# Fitting a nanobody to a basic patch on a bacterial hydrolase

How does a binder grip a surface crowded with arginine and lysine, yet also bearing histidines, an aspartate and hydrophobic side chains? That is the problem posed by this site on a cell wall-associated hydrolase (invasion-associated protein) from Lawsonia intracellularis. Nothing here was measured: all structures and effects on binding are a model's predictions.

The target, possibly one domain of the protein: MLIKFFVFMKTKRSFQHYYLLVLLITYVNFLFGCSSKVIVGGGYSKKNTLLTQHIVKTAQSQIGTRYVLGGTTPRGFDCSGLVWWAYKKHGVCIPRLTEDQARAGIAIKFHAIKPGDIIIFKTCKGRSGLHSGLYTGCGRFIHSPRSGKHVRHDKIENLYWKSKLHTIRRIIQ

The starting nanobody: QVQLQESGGGLVQAGGSLRLSCAASGSISRDNDKGWYRQAPGKQREFVAISNDGGDDYAGSVKGRFTISRDNAKNTVYLQMNSLEPEDTAVYYCNVDDGDDDYWGQGTQVTVSA

Structure prediction before any mutation:
């Protein structure tokens, strides 16, 4: 789109023309990084339940993967990177950053939590002071905890985690 | 202050078994995560197993062969290692995680001969 416009209006060869085109392409890609498709159908379909189960199992396949700040792949994950990657593997785009995940979807009360819900803790550590994980059922969540650690389950009602619970977000209804 | 001491390492032939123990001194909550890591020469330390109140997690390379267990009354965590392979040769470290910080043992050598 912009390439065709610049080719059409080209009146002078210059490095500045290429530089502007490269910057605009990278700027557009940076602004539109992930197409958001939050599928909130009848909210209760068997298809959505299966999708959520697959997202949870995808995250669980990464037990033992290293924590890497900024990581978004099986070579290493940070906390929000694991959650983002698990959703992305199934065609569901969610925000990359923990603070944006804390505002995504709809807020869920603790008693109504379901597998696939994003759990946000207020740890007051790191860049945002927030930590994200993915609820897997039976009172457990999966996460990439911190540097030197690995993807693992933890219990929401553990004294450390319970004291830091901030919000629960549902992406797929 | 928490201090951890591993025991039970040694030399074993392939296909054999060992049981590692990690005794903890000091104040350790039942809610603390307790785990095992290992490091082979020239490699990064890798996850082996972890136990918390929500259950146990294993690295894929050891699942079905290794079993983590704990005795909270004795502040001890165990690693039962069955069907050992030469690739399991490493220094095994006990870890206790309180959510903020880690405590590590000095390690115990496990050597599996062909």
């Amino acid at each position: 789109m912009l390439i065709k416009f610049f080719v059409f209006m080209k009146t002078k060869r210059s490095f500045q023309h290429y530089y502007l085109l490269v910057l605009l392409i990278t700027y557009v890609n940076f602004l539109f990084g992930c197409s958001s498709k939050v599928i909130v159908g009848g909210g209760y379909s068997k298809k959505n339940t299966l999708l959520t189960q697959h997202i949870v199992k995808t995250a669980q396949s990464q037990i033992g993967t290293r924590y890497v700040l900024g990581g978004t792949t099986p070579r290493g994950f940070d906390c929000s990177g694991l959650v983002w990657w698990a959703y992305k593997k199934h065609g569901v785009c969610i925000p990359r950053l923990t603070e944006d995940q804390a505002r995504a979807g709809i807020a869920i009360k603790f008693h109504a939590i379901k597998p696939g819900d994003i759990i946000i803790f207020k740890t007051c550590k790191g860049r945002s002071g927030l930590h994200s994980g993915l609820y897997t059922g039976c009172g457990r969540f999966i996460h990439s905890p911190r540097s030197g650690k690995h993807v693992r389950h933890d219990k929401i009602e553990n004294l450390y985690w319970k004291s830091k619970l901030h919000t629960i977000r549902r992406i797929i209804q | 202050q928490v201090q951890l001491q591993e025991s039970g390492g040694g030399l074993v032939q392939a296909g054999g078994s060992l049981r590692l123990s990690c005794a903890a001194s000091g104040s350790i909550s039942r809610d603390n995560d307790k785990g095992w890591y290992r490091q082979a020469p020239g490699k990064q330390r890798e996850f082996v197993a972890i136990s918390n109140d929500g259950g146990d997690d294993y690295a894929g390379s050891v699942k079905g062969r290794f079993t983590i267990s704990r005795d909270n009354a004795k502040n001890t965590v165990y690693l039962q290692m069955n069907s050992l392979e030469p690739e399991d040769t490493a220094v095994y470290y006990c870890n206790v995680d309180d959510g903020d910080d880690d405590y590590w043992g000095q390690g115990t050598q496990v050597t599996v001969s062909a």

Residues are numbered sequentially along each chain, not by an antibody scheme. Each variant is made from, and compared with, the working design, the best one so far.

## CDR3 and CDR2

What happens with tyrosine in place of the binder's Asn95 and serine in place of Gly99?

The variant is less likely to bind, by the model. Tyr95 keeps the hydrogen bond to target Lys149 and also rests against it, but position 99 loses its backbone bond to target Tyr160, retaining the one to Arg146. Contacts with target Asn158, Arg152 and Arg140 disappear elsewhere, suggesting a wider shift that cannot be assigned to either replacement.

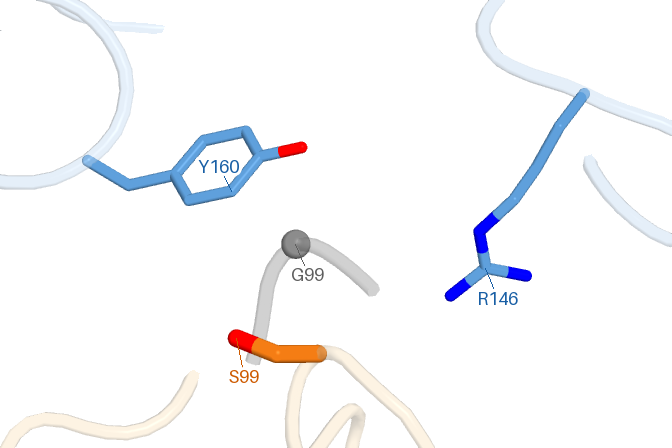
Serine in place of Gly99 near target Arg146 and Tyr160, with old side chains gray, new ones orange and target residues blue. Only one of the repeated predictions is pictured each time, with dashes for its possible hydrogen bonds; the description keeps to bonds found in a majority of the models.

How does arginine in place of the binder's Asn52 fare?

The model finds binding far less likely and cannot place the nanobody reliably. Asn52 hydrogen-bonds to the backbone of target His153. A long, positive side chain is probably unwelcome so near target Arg152.

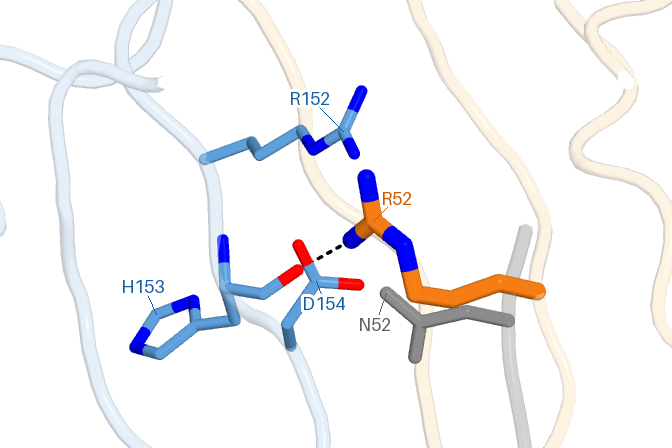
Arginine in place of Asn52, with target Arg152, His153 and Asp154.

What about arginine in place of the binder's Asp53, with tryptophan in place of Asp102?

Predicted chances of binding fall sharply, and no dependable arrangement emerges. Asp53 lies against target Lys155, while Asp102 forms salt bridges with target Arg146 and Lys149. Both replacements remove negative charge beside positive residues, so either could be responsible.

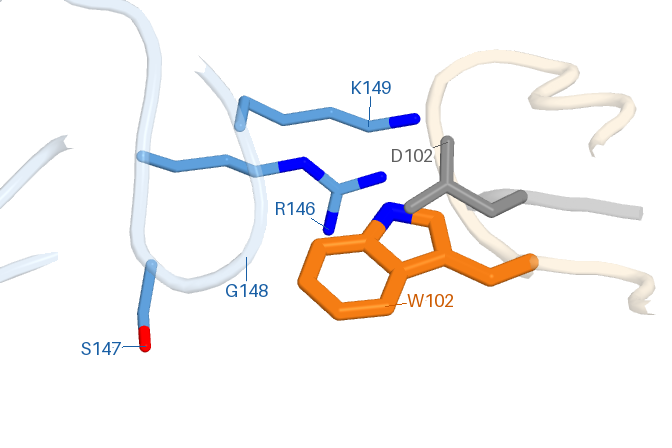
Tryptophan in place of Asp102, with target Arg146, Ser147, Gly148 and Lys149.

Can the binder take glutamine in place of both Asp56 and Asp57?

By the model, this variant is less likely to bind. Position 56 loses only a glancing contact with target Arg140. Gln57 keeps the bond to the backbone of target His153 and now meets Arg152, but gives up the bond to the His153 side chain, the contact with Ile63 and the salt bridge with Arg140. New contacts elsewhere apparently do not compensate. The starting sequence remains the working design.

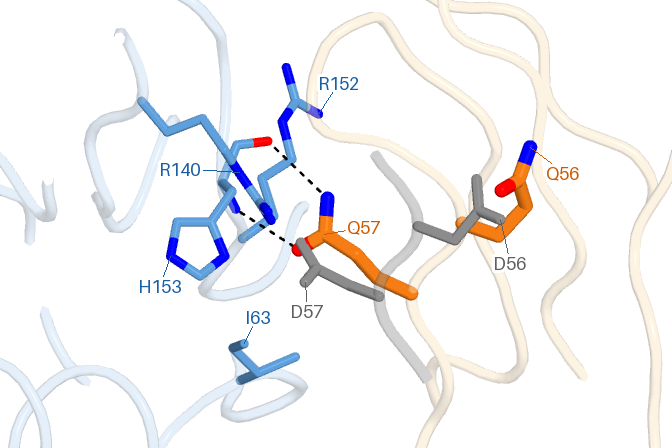
Glutamine in place of Asp56 and Asp57, with target Ile63, Arg140, Arg152 and His153.

What follows from tyrosine in place of the binder's Asn52 and serine in place of Gly55?

The model rates this variant more likely to bind. Where asparagine bonded to the target's backbone, Tyr52 lies across Arg140, His153, Asp154 and Lys155 and hydrogen-bonds to His153 itself. Ser55 only grazes the target. Elsewhere, binder Asp31 gains a hold on target Leu159, and Asp53 a backbone bond to Lys155. A broad, neutral ring plausibly suits this spot where a positive arginine does not, though the tyrosine is never tested alone. Both replacements enter the working design.

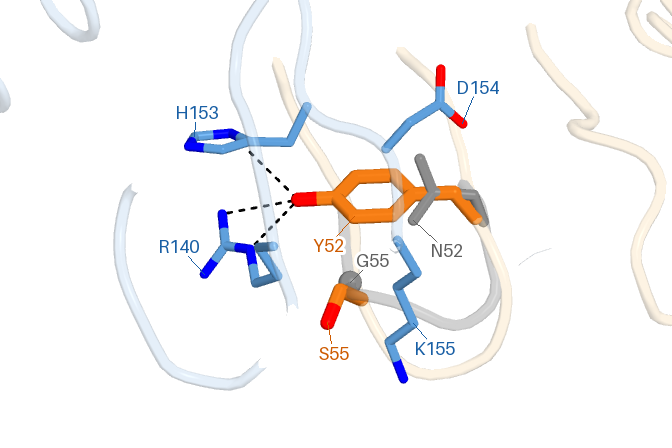
Tyrosine in place of Asn52 and serine in place of Gly55, with target Arg140, His153, Asp154 and Lys155.

## Around the target's Leu159 and Tyr160

What is the effect of lysine in place of the binder's Asp31 and glycine in place of Asp98?

Binding becomes much less likely in the model. Asp31 touches target Leu159 and hydrogen-bonds to its backbone and to Asn158, whereas Lys31 makes no lasting contact. Gly98 loses a faint contact with target Tyr160, and binder Tyr52 rearranges its contacts. The lost bonds and the more positive overall charge may both contribute.

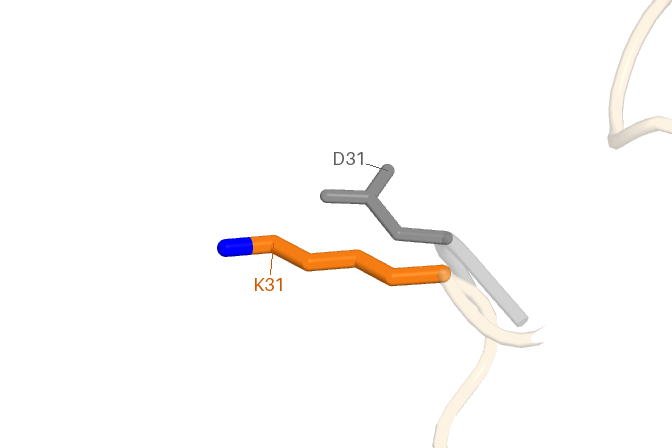
Lysine in place of Asp31, with the old binder laid onto the new pose and no target residue near enough to draw.

And isoleucine in place of the binder's Asp31, with asparagine in place of Asp98?

This pair is also less likely to bind, by the model, though the drop is smaller. Ile31 still leans on target Leu159 but makes none of the aspartate's hydrogen bonds, and Asn98 stays marginal at Tyr160. Binder Tyr52 again loses its Arg140 contact and its bond to the His153 side chain. Hydrophobic contact alone seems insufficient at position 31, although both variants also remove the charge at 98.

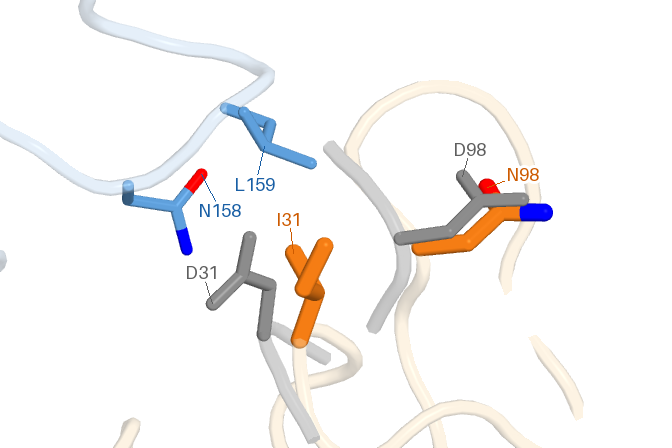
Isoleucine in place of Asp31 and asparagine in place of Asp98, with target Asn158 and Leu159.

How does CDR3 respond to isoleucine in place of Gly99 and glycine in place of Asp100?

The modelled likelihood of binding drops steeply, leaving the nanobody's position uncertain. Gly99 bonds through its backbone to target Arg146 and Tyr160; Asp100 pairs with target Lys125 and hydrogen-bonds to Tyr160. A branched side chain may distort the loop, and glycine cannot supply a salt bridge.

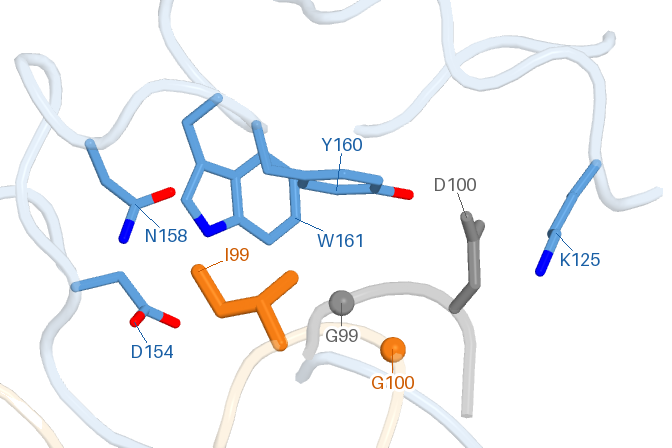
Isoleucine in place of Gly99 and glycine in place of Asp100, with target Lys125, Asn158, Tyr160 and Trp161.

## Along the target's strand and neighboring loops

What does valine in place of the binder's Asp57 do?

It makes binding far less likely, according to the model, which settles on no trustworthy complex. Asp57 sits against target Ile63 and hydrogen-bonds to both the backbone and side chain of His153. Valine's side chain cannot form such bonds. Together with the glutamine variant, this suggests a need for a short hydrogen-bond acceptor.

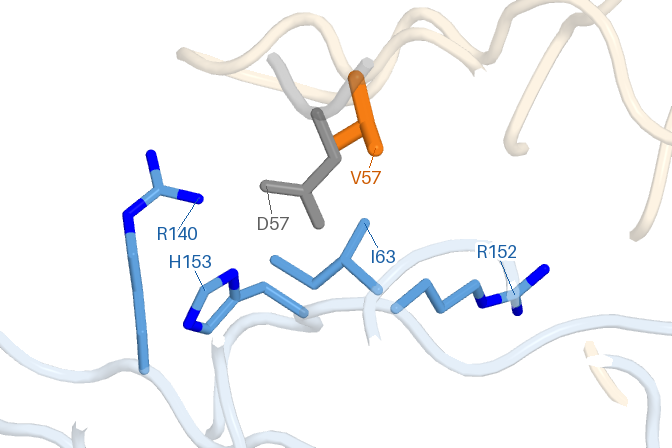
Valine in place of Asp57, with target Ile63, Arg140, Arg152 and His153.

What comes of serine in place of the binder's Asp97 and tryptophan in place of Asp102?

The variant is far less likely to bind, by the model, and docks differently. Both aspartates form salt bridges with target Arg146 and Lys149, and Asp97 also reaches Arg152. Their successors end up by target Asn158, with Ser97 only brushing it. The acidic pair probably fixes the nanobody's orientation.

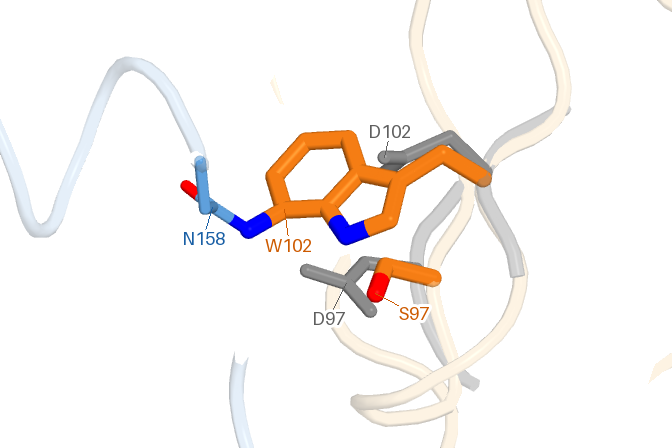
Serine in place of Asp97 and tryptophan in place of Asp102 near target Asn158, with the old binder laid onto the new pose.

How does glutamate in place of the binder's Asp53 compare?

The model judges it less likely to bind. The charge and the backbone bond to target Lys155 are both preserved, so the contacts do not explain the loss.

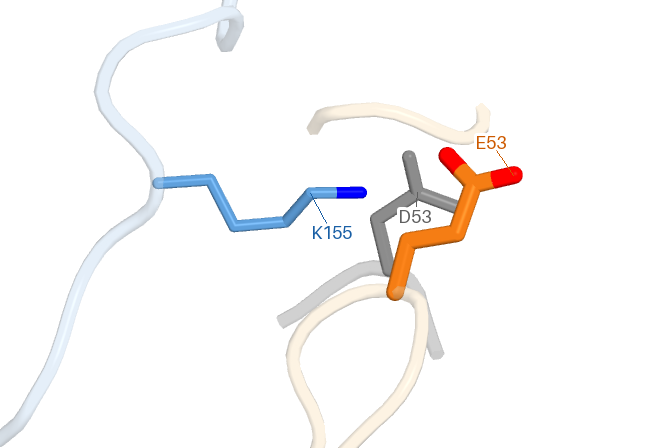
Glutamate in place of Asp53, with target Lys155.

What changes with asparagine in place of the binder's Asp33?

Binding is predicted to be more likely. Asp33 forms a salt bridge with target Arg152 but also sits near the negative Asp154. Neutral Asn33 gives up the bridge and hydrogen-bonds to Asp154 instead. Turning repulsion into a bond appears to outweigh that loss, along with the hydrogen bonds that binder Gly99 and Asp100 lose to target Tyr160. Asn33 joins the working design.

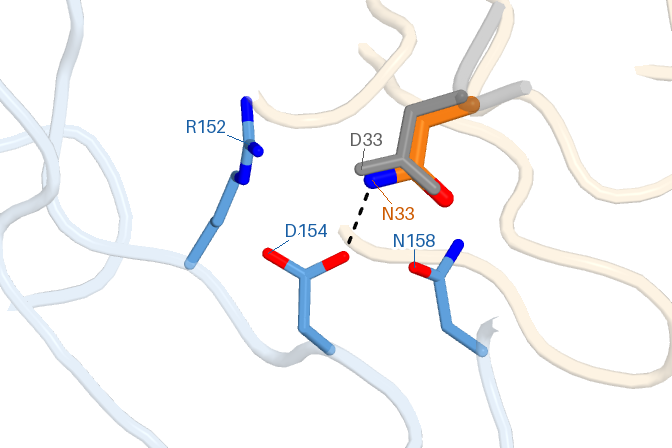
Asparagine in place of Asp33, with target Arg152, Asp154 and Asn158.

Does glutamate in place of the binder's Asp100 make a difference?

By the model, the variant is about as likely to bind. Glu100 loses a backbone bond to target Lys125 but keeps the salt bridge with it and the contact with Tyr160. Either length of acid seems to serve, and the working design keeps Asp100.

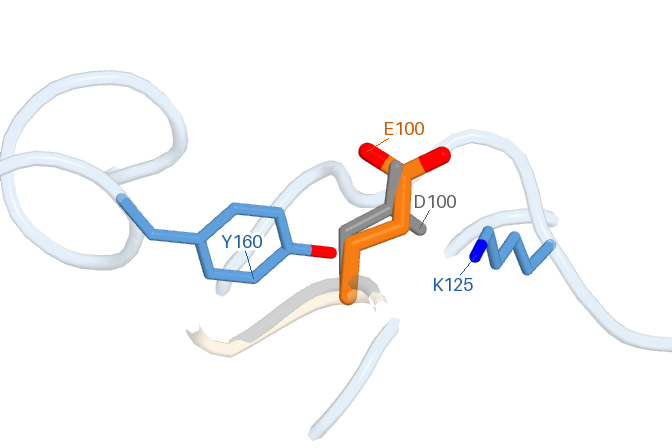
Glutamate in place of Asp100, with target Lys125 and Tyr160.

What about glutamine in place of the binder's Gly54 and tryptophan in place of Tyr58?

The predicted chance of binding declines. Position 54 has no persistent target contact before or after, and either ring at 58 only skims target Ile63. The contacts offer no explanation; an altered CDR2 shape is one possibility.

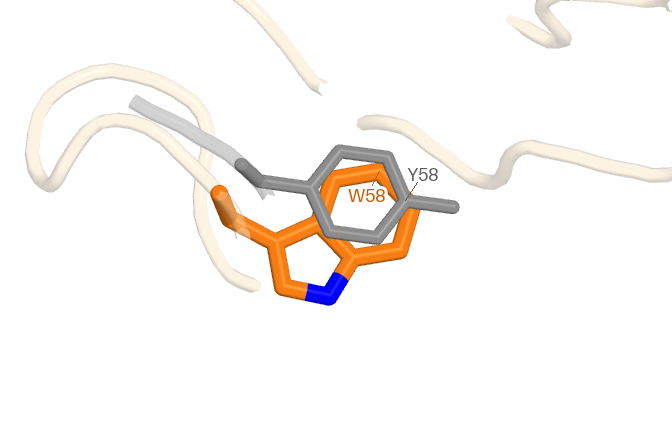
Tryptophan in place of Tyr58, with no target residue near enough to draw.

How does histidine in place of the binder's Asn33 perform?

It leaves the nanobody less likely to bind, by the model. His33 keeps the hydrogen bond to target Asp154 and presses against both that residue and Arg152. Binder Asp100 regains its bond to Tyr160, but Asp31 loses its bond to the Leu159 backbone. The larger ring may displace CDR1, and Asn33 stays.

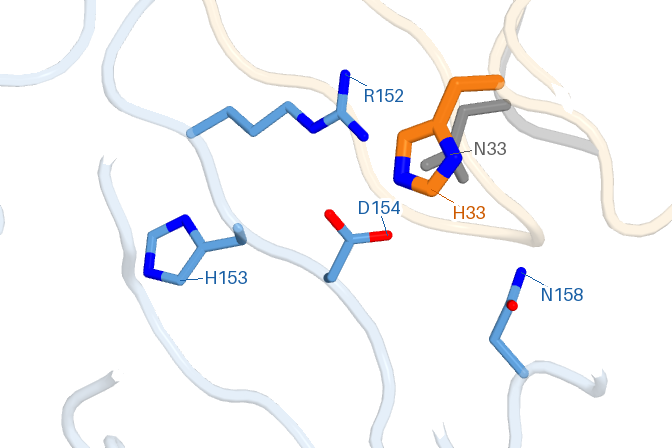
Histidine in place of Asn33, with target Arg152, His153, Asp154 and Asn158.

## What this site asks of a binder

The best design carries Asn33, Tyr52 and Ser55. The model places it confidently and finds it far more likely to bind than the starting nanobody.

Its sequence: QVQLQESGGGLVQAGGSLRLSCAASGSISRDNNKGWYRQAPGKQREFVAISYDGSDDYAGSVKGRFTISRDNAKNTVYLQMNSLEPEDTAVYYCNVDDGDDDYWGQGTQVTVSA

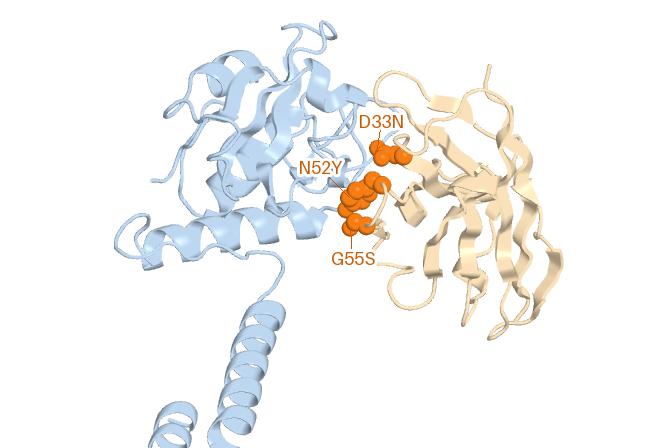
The final complex, with the target pale blue, the binder pale orange and side chains that differ from the start as orange spheres.

The predictions favor acids where the target's positive charges gather: binder Asp97 and Asp102 facing Arg146 and Lys149, with Asp97 also reaching Arg152, and either acid at 100 facing Lys125. Beside target Asp154, they favor a small, neutral hydrogen-bond donor, Asn33, even at the cost of a salt bridge.

They also favor Tyr52, tested together with Ser55, spread along the target's His153 strand, with Asp57 bonding to that histidine and Asp31 holding Asn158 and Leu159. Binder Tyr37 and Phe47 against target His150, Ile50 against Arg152, Asn95 bonded to Lys149 and Gly99 bonded to Arg146 complete the interface.

The predictions disfavor adding positive charge, trading hydrogen-bonding aspartates for hydrophobic residues, and enlarging side chains at 33, 53 or 99, although the evidence at 99 comes only from paired replacements.